# Shaping a nanobody against Ssl1464

Picture a histidine in a loop just past the end of a helix, with a proline close behind it. That histidine is our landmark on Ssl1464, a protein from Synechocystis, and the surface we are visiting spans its loop and the neighbouring helices.

Here is the target, which may be one domain of the protein: MPEVTFDIVWPDGSEDQFYSPSTVVNQYFQSGQTYELADFVQRSQKSLTLASERVRQVYGRPCSMAIAQLKKIETKAECFSHNPDPKVTIQNIDHD

And here is our starting binder, a 112-residue nanobody: EVQLVESGGGLVQAGGSLRLSCVASGITSNLNFMAWYRQPPGNERDWVATIFFRGTKYADSVKGRFTVSRDNAKNTLYLQMNSLEPEDTATYYCWDFFNKIWGQGTLVTVSS

In silico complex, binder last:
């Protein structure tokens, strides 16, 4: 059960949704804000790694779903390699 | 203050090879999101290749002939160019997505 979902708009206008098992992601992103793609990926790396570590502290193992979300983000970001100024917009951050 | 300086360009015959370097100074992060572009004479800059956190991507026109690599200890991005063609003639630039800067460029001329 995800703690937080965040909806984004990729540089080509397409939409995607990712989730974090921890609300710590709210410390790294704001709804409505636009980020440089490189910055977005770095913030995703920091927030989802921390979210996975919090799951490990409670349950004894890292959250494989958080790591899978991060890999999806990184893989999709590579699709915009040809864009010299790619930006990502956070549309919503929903807390359940 | 961040600067990018390309080098390694020159005149080469078709079928030849060159390795370009892009030395970054003033950067405190790894070279994790960088690109090579080229500007043929009289044309706009075209994307060549990007190095990302987990991999590299190439324009179709250079795939299989060009390879991007980096040496983080030297803050240097490389572009190995093999099987060069006259259409590869251009000024080659590196681009830093984080700092939003271009280098000064290095000219590559491929003669037939």
């Amino acid at each position: 059960m995800p703690e937080v979902t965040f909806d984004i708009v990729w540089p080509d206008g397409s939409e995607d949704q990712f989730y974090s098992p921890s609300t710590v992601v709210n410390q790294y992103f704001q709804s409505g804000q636009t980020y440089e793609l490189a910055d977005f990926v770095q913030r995703s790396q920091k927030s989802l790694t921390l979210a996975s570590e919090r799951v490990r502290q409670v349950y004894g193992r890292p959250c494989s779903m958080a790591i899978a979300q991060l890999k999806k983000i990184e893989t999709k970001a590579e699709c915009f390699s040809h864009n010299p100024d790619p930006k990502v917009t956070i549309q919503n951050i929903d807390h359940d | 203050e961040v600067q990018l300086v390309e080098s390694g360009g020159g005149l080469v015959q078709a079928g030849g090879s060159l390795r370009l370097s892009c030395v970054a100074s003033g950067i405190t992060s790894n070279l994790n999101f960088m690109a090579w572009y080229r500007q043929p004479p009289g044309n706009e800059r075209d994307w060549v290749a990007t190095i990302f956190f987990r991999g590299t991507k190439y324009a179709d026109s250079v795939k299989g002939r060009f390879t991007v690599s980096r040496d983080n200890a030297k803050n240097t991005l490389y572009l190995q160019m093999n099987s060069l063609e006259p259409e590869d003639t251009a000024t080659y630039y590196c681009w830093d997505f984080f700092n939003k800067i271009w280098g000064q460029g290095t000219l590559v001329t491929v003669s037939s």

Every structure and binding change you will meet is a computed prediction, with nothing measured. Residues are numbered sequentially along each chain, without an antibody numbering scheme. Each mutant is built from the running best and compared with it, and every swap is in the binder.

## F53W

We begin in CDR2, swapping phenylalanine for the larger tryptophan. The starting design has no reliable placement on the target, so we cannot say what F53 touches.

The interaction made by F53W is predicted to gain strength, and this becomes the running best. W53 rests against the target's V41 and Q45. Its broader ring plausibly covers more of that helix face and helps the binder settle.

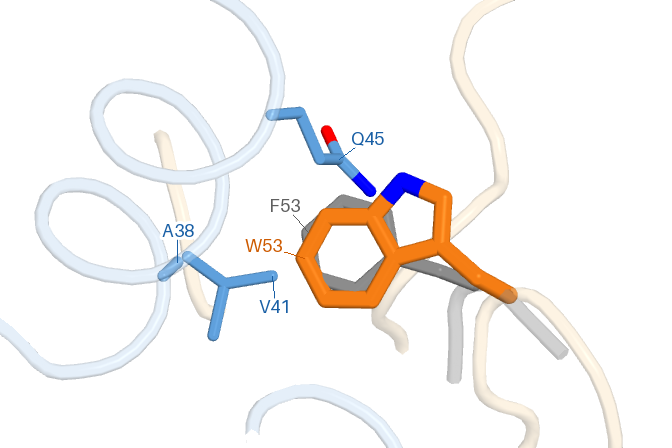
F53W beside target A38, V41 and Q45, with the old side chain gray, the new one orange and target residues blue. These views use one predicted model apiece and draw its polar contacts as dashes; the text follows the consensus of the predictions, so the two can differ.

## K57R

Further along CDR2, K57 lies against the target's E78 and S81. We keep the charge and try arginine.

The K57R mutant is predicted to bind more strongly, so we carry it forward. R57 leans on E78 and forms a salt bridge with it. Arginine's flat, forked tip probably meets the carboxylate more readily than lysine's amine does.

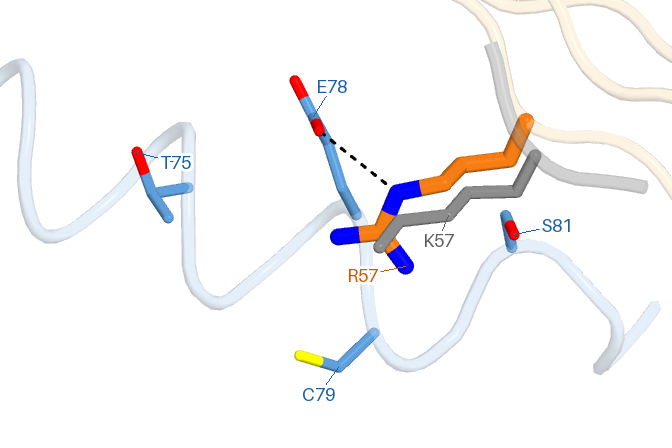
K57R with target T75, E78, C79 and S81.

## F98Y

Over in CDR3, F98 touches the target's A38 and Q42. Tyrosine adds a hydroxyl to its ring.

In the prediction, F98Y binds the target worse, and F98 stays. Y98 keeps both neighbours and hydrogen-bonds to Q42, while the binder's R54 gains contact with target E74. Those contacts don't explain the loss, though taking the hydroxyl out of water may cost more than its bond repays.

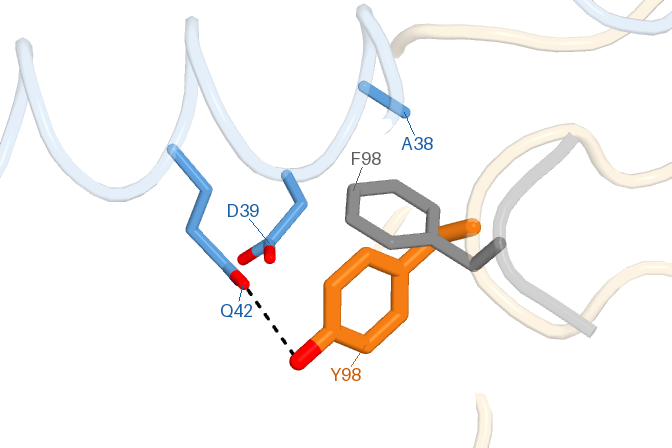
F98Y with target A38, D39 and Q42.

## F97Y

Now the same swap next door, where F97 sits against the target's prolines P84 and P86.

F97Y is expected to bind about as well as the running best, and we leave it aside. Y97 keeps the prolines and adds hydrogen bonds to the target backbone at S81 and N83. Presumably these only replace bonds that water would otherwise supply.

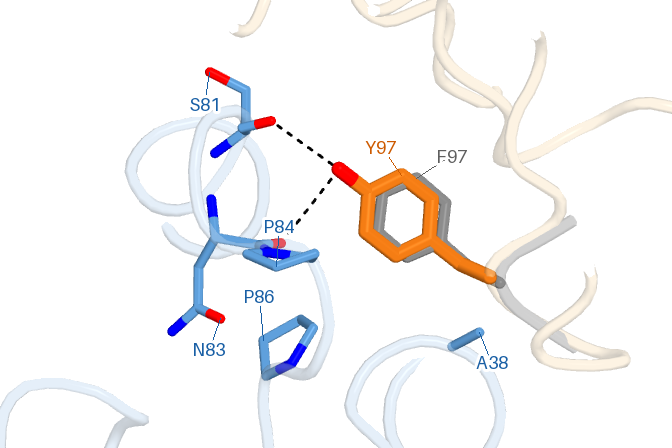
F97Y with target S81, N83, P84 and P86.

## N32S, G55R and F97Y

Here we change all three CDRs. N32 has no lasting target contact, G55 just grazes the target's E78, and F97 lies on P84 and P86.

Carrying these swaps, the modelled complex appears far more stable, and all three go forward. S32 still has no lasting contact. R55 lies along target E74, T75 and E78, hydrogen-bonding to T75 and the E74 backbone and forming a salt bridge with E78. Y97 bonds to the S81 and N83 backbone and rests on N83 and both prolines.

The neighbours shift too. The binder's F33 picks up target S81, while F52 leaves it and gains V41 and E74. Binder W47 loses its bond to the S81 backbone, and R54 its salt bridge to E74. The interface seems to have reseated, and we cannot credit any single swap.

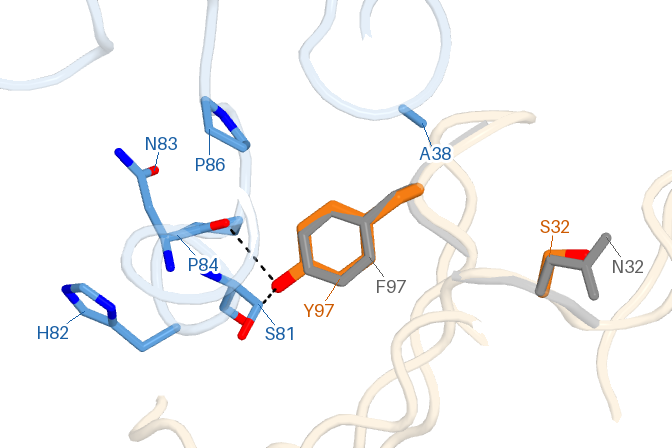
F97Y and N32S with target A38, S81, H82, N83, P84 and P86.

## F52E

F52, in CDR2, sits among the target's V41, E74, A77 and E78. We try glutamate.

The interaction made by F52E is predicted to lose a great deal of strength, so we keep F52. The mutant has no dependable placement. The likely trouble is twofold: we remove a ring from the nonpolar V41 and A77, and put a negative charge beside two glutamates.

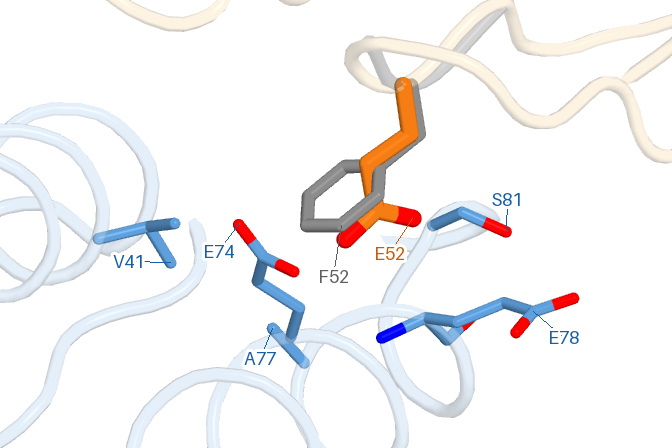
F52E with target V41, E74, A77 and E78.

## F98G

Back at F98, against target A38 and Q42, glycine removes the side chain entirely.

F98G is predicted to bind much less strongly, and we drop it. G98 hardly reaches A38. The binder's Y37 also loses target P84, and R57 loses its hydrogen bond to S81. The ring seems both to cover the helix and to steady contacts elsewhere.

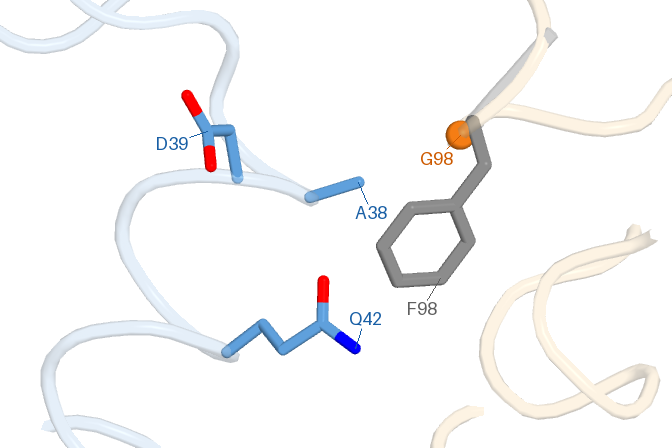
F98G with target A38, D39 and Q42.

## Y97F

Y97 bonds to the target backbone at S81 and N83 and rests on N83, P84 and P86. What happens without its hydroxyl?

By computation, Y97F binds the target about as well, and the running best keeps Y97. F97 gives up the hydrogen bonds and N83 but holds both prolines. That suggests the ring does the work, as aromatic faces often do against proline.

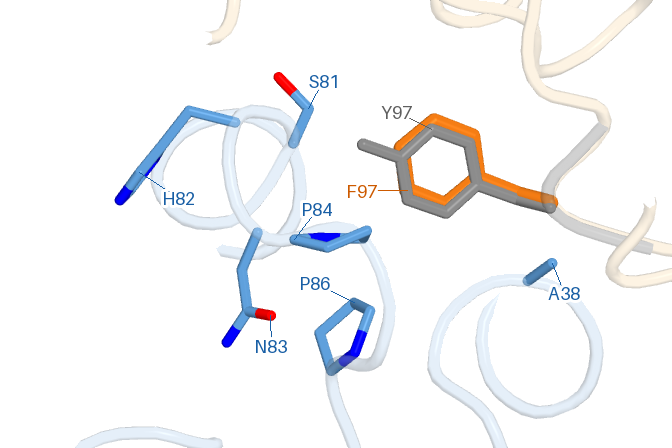
Y97F with target S81, N83, P84 and P86.

## F52Y

Next we add a hydroxyl to F52, in its place among target V41, E74, A77 and E78.

F52Y is expected to bind far less avidly than the running best, and is set aside. Y52 keeps those neighbours and hydrogen-bonds to the E74 backbone. But the binder's R55 loses its own bond there, and R57 loses its bonds to S81 and the E78 backbone. The fit may be so close that one extra oxygen nudges CDR2 out of position.

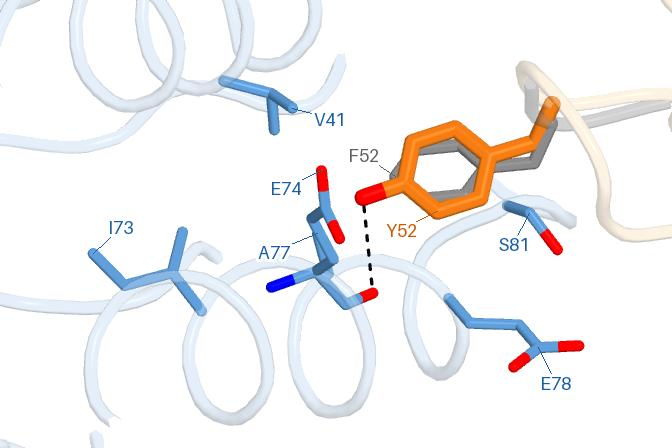
F52Y with target V41, E74, A77 and E78.

## Y97I

We return to Y97, with its backbone bonds and proline contacts in the target loop, and try isoleucine.

Carrying Y97I, the modelled complex appears far less stable, so Y97 stays. No trustworthy binding arrangement emerges. Being hydrophobic is apparently not enough here, since a short, branched chain cannot offer the prolines a flat face.

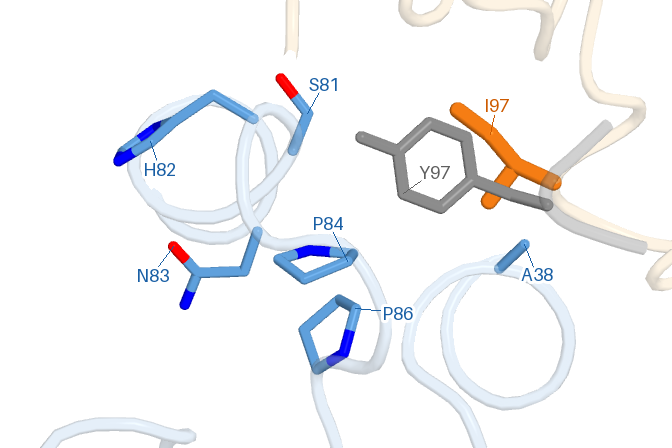
Y97I with target S81, N83, P84 and P86.

## R55S, R57K and Y97F

R55 engages target E74, T75 and E78. R57 touches E78 and C79 and hydrogen-bonds to S81, H82 and the E78 backbone. Y97 holds the loop from S81 to P86. We trim all three.

This mutant's interaction is predicted to keep the strength of the running best, which stays unchanged. S55 hydrogen-bonds to E78, K57 only brushes its surroundings, and F97 retains the prolines. Many polar contacts vanish at no apparent net cost, although a gain at one position could mask a loss at another.

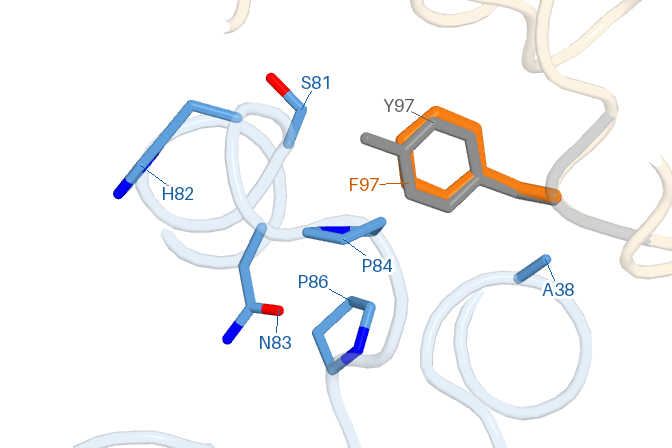
Y97F, one of this mutant's swaps, with target S81, N83, P84 and P86.

## Y97S

Serine offers a hydroxyl without a ring. We put it in place of Y97, which meets target S81, N83, P84 and P86.

Y97S is predicted to bind much less strongly and goes no further. The binder cannot be placed with confidence. Serine is probably too short to cover the prolines or reach the backbone, which again points to the ring.

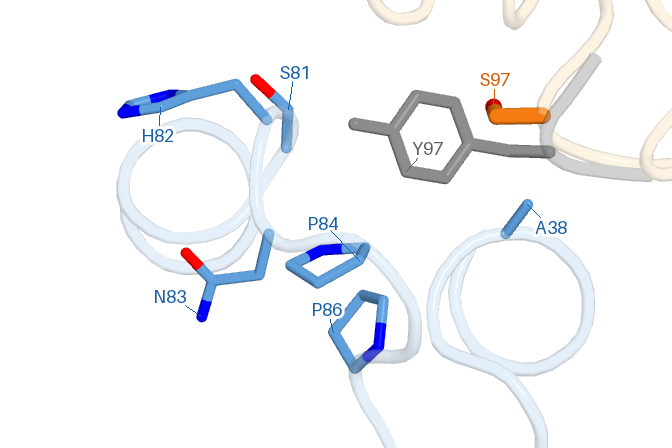
Y97S with target S81, N83, P84 and P86.

## W53F, R55S and R57K

These swaps all fall in CDR2. W53 rests on target V41 and Q45, R55 spans E74, T75 and E78, and R57 reaches E78, C79, S81 and H82.

The mutant is predicted to bind the target worse, and we discard it. F53 still touches V41 and Q45, S55 bonds to E78, and K57 makes only glancing contact. The same swaps at 55 and 57 broke even alongside Y97F, itself neutral, so suspicion falls on the smaller ring at 53, in keeping with our first mutant.

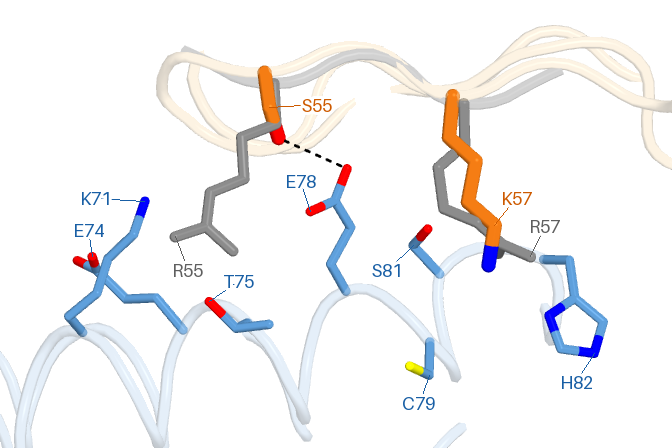
R57K and R55S with target E74, T75, E78, C79, S81 and H82.

## F98S

Now serine replaces F98, the ring against target A38 and Q42.

F98S is expected to bind far less avidly than the running best, so F98 remains. S98 scarcely touches A38 and loses Q42. As with glycine, a small residue probably leaves this patch of helix uncovered.

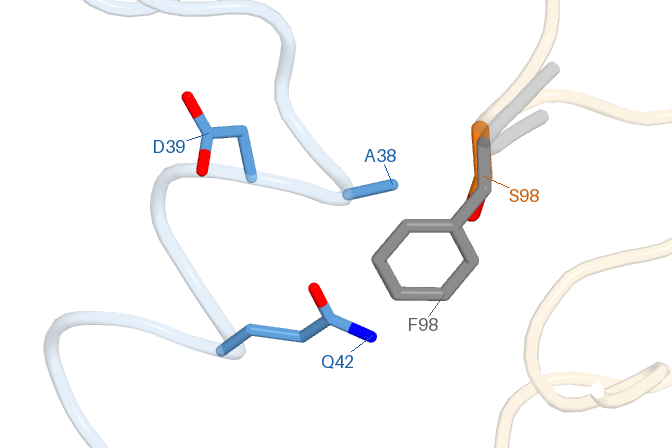
F98S with target A38, D39 and Q42.

## R55S

We take this swap alone. R55 lies along target E74, T75 and E78, with hydrogen bonds to E74's backbone and T75 and a salt bridge to E78.

Carrying R55S, the modelled complex appears more stable, and it becomes the running best. S55 simply hydrogen-bonds to E78. The contacts don't explain the gain. Perhaps pinning down a flexible arginine costs too much when R57 already attends to that glutamate. This gain may also have masked a cost of R57K in the combined mutants.

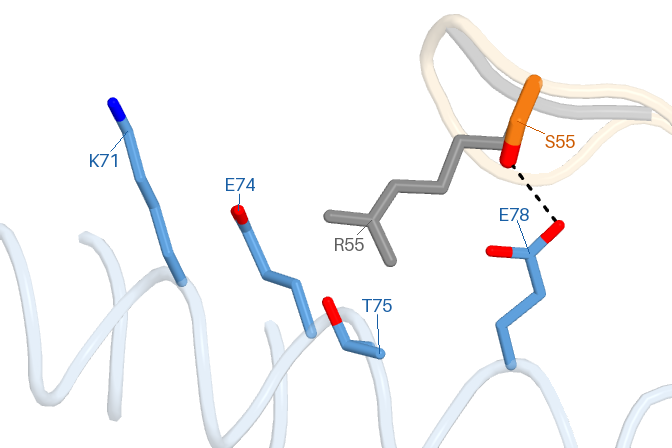
R55S with target K71, E74, T75 and E78.

## F33I, F52E and Y97L

Three rings are replaced together. F33, in CDR1, touches target L37, A38 and S81. F52 sits among V41, E74, A77 and E78, and Y97 holds the proline loop.

The interaction is predicted to lose a great deal of strength, and we keep none of these swaps. The mutant finds no convincing placement. F52E was very damaging alone and could account for this, so we learn little about F33I or Y97L individually.

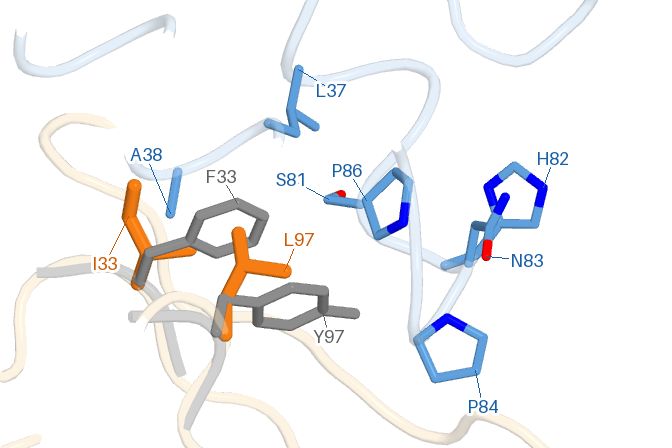
Y97L and F33I, laid onto the earlier design's pose, with target L37, A38, S81, P84 and P86.

## F52I, R57M and F98L

Here we try nonpolar chains in place of F52, between target V41 and E78; R57, bonded to S81 and the E78 backbone; and F98, on A38 and Q42.

This mutant is predicted to bind much less strongly, and the running best stands. Its position on the target is uncertain. Losing two rings and a positive charge beside a glutamate could all matter, but we cannot divide the blame.

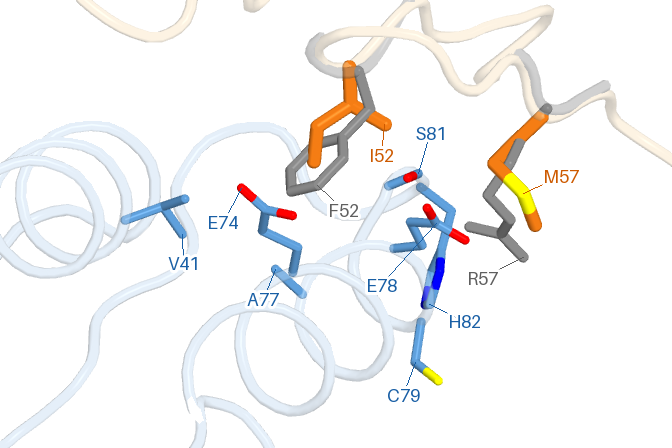
F52I and R57M with target V41, E74, A77, E78 and S81.

## T50S, F52Y and R57K

These look like conservative swaps. T50, in CDR2, touches target S81 and bonds to its backbone. F52 contacts V41, E74, A77 and E78, while R57 bonds to E78's backbone and S81.

In the prediction, the mutant binds the target far worse, so we pass it over. Again there is no reliable placement. F52Y may be explanation enough, and the effect of T50S stays unknown.

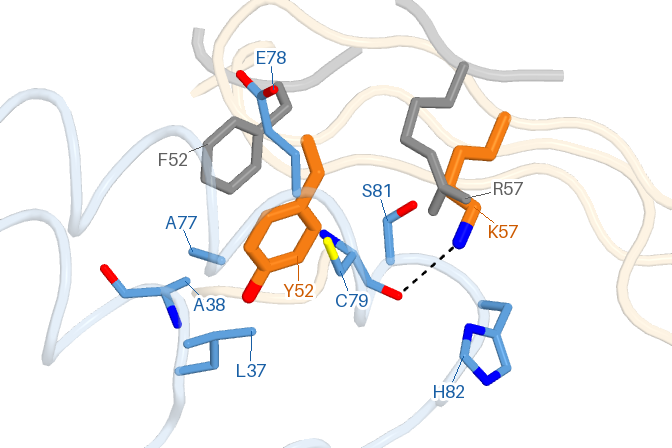
F52Y and R57K with target A77, E78, C79, S81 and H82.

## F52W

Tryptophan gives us a larger ring in place of F52, among target V41, E74, A77 and E78.

F52W is expected to bind far less avidly than the running best, and F52 stays. W52 keeps A77 and E78 but trades V41 and E74 for L37, A38 and S81. The binder's F33 leaves L37 and S81 for V41, and W53 loses V41. Binder S55 and F98 gain contact with target E78 and D39 respectively, evidently without compensating. The ring seems too big for its slot and displaces its neighbours.

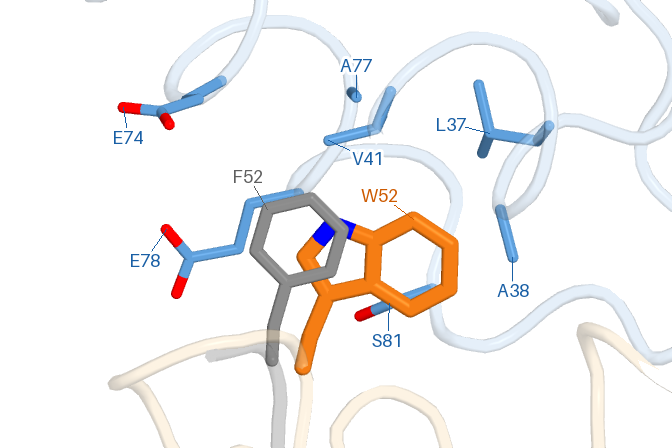
F52W with target L37, A38, V41, E74, A77, E78 and S81.

## What this target wants

Our best design overall carries N32S, F53W, G55S, K57R and F97Y. It has a confidently modelled interface and is predicted to bind far better than the start.

Here is its sequence: EVQLVESGGGLVQAGGSLRLSCVASGITSNLSFMAWYRQPPGNERDWVATIFWRSTRYADSVKGRFTVSRDNAKNTLYLQMNSLEPEDTATYYCWDYFNKIWGQGTLVTVSS

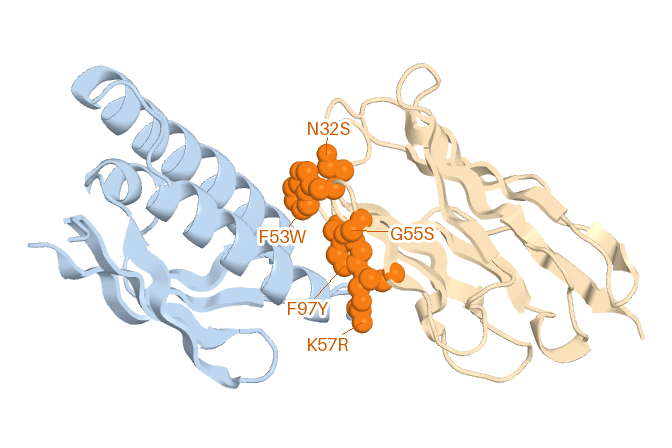
The final complex, with the target pale blue, the binder pale orange and side chains that differ from the start as orange spheres.

The predictions favor aromatic rings, each sized to its place. Binder position 52 wants phenylalanine among target V41, E74, A77 and E78. Position 53 prefers tryptophan on V41 and Q45, and 98 prefers phenylalanine on A38 and Q42. At 97, phenylalanine or tyrosine serves against P84 and P86. Around the target's E78, the favored pairing is arginine at 57 and a small serine at 55.

Other contacts are modelled but never tested alone. Binder F33 covers target L37, A38 and S81, and T50 bonds to the S81 backbone. Binder Y37 and W47 meet our landmark, H82, while W95 and W102 rest on P84. Binder K100 forms salt bridges with target E36 and D85, though it sits near the like-charged K87.

The predictions argue against a negative charge or extra bulk at 52, an added hydroxyl at 52 or 98, and giving up the ring at 97 or 98. Be wary of choosing a swap just because it adds a hydrogen bond. On this surface, the predictions more consistently reward a ring that fits.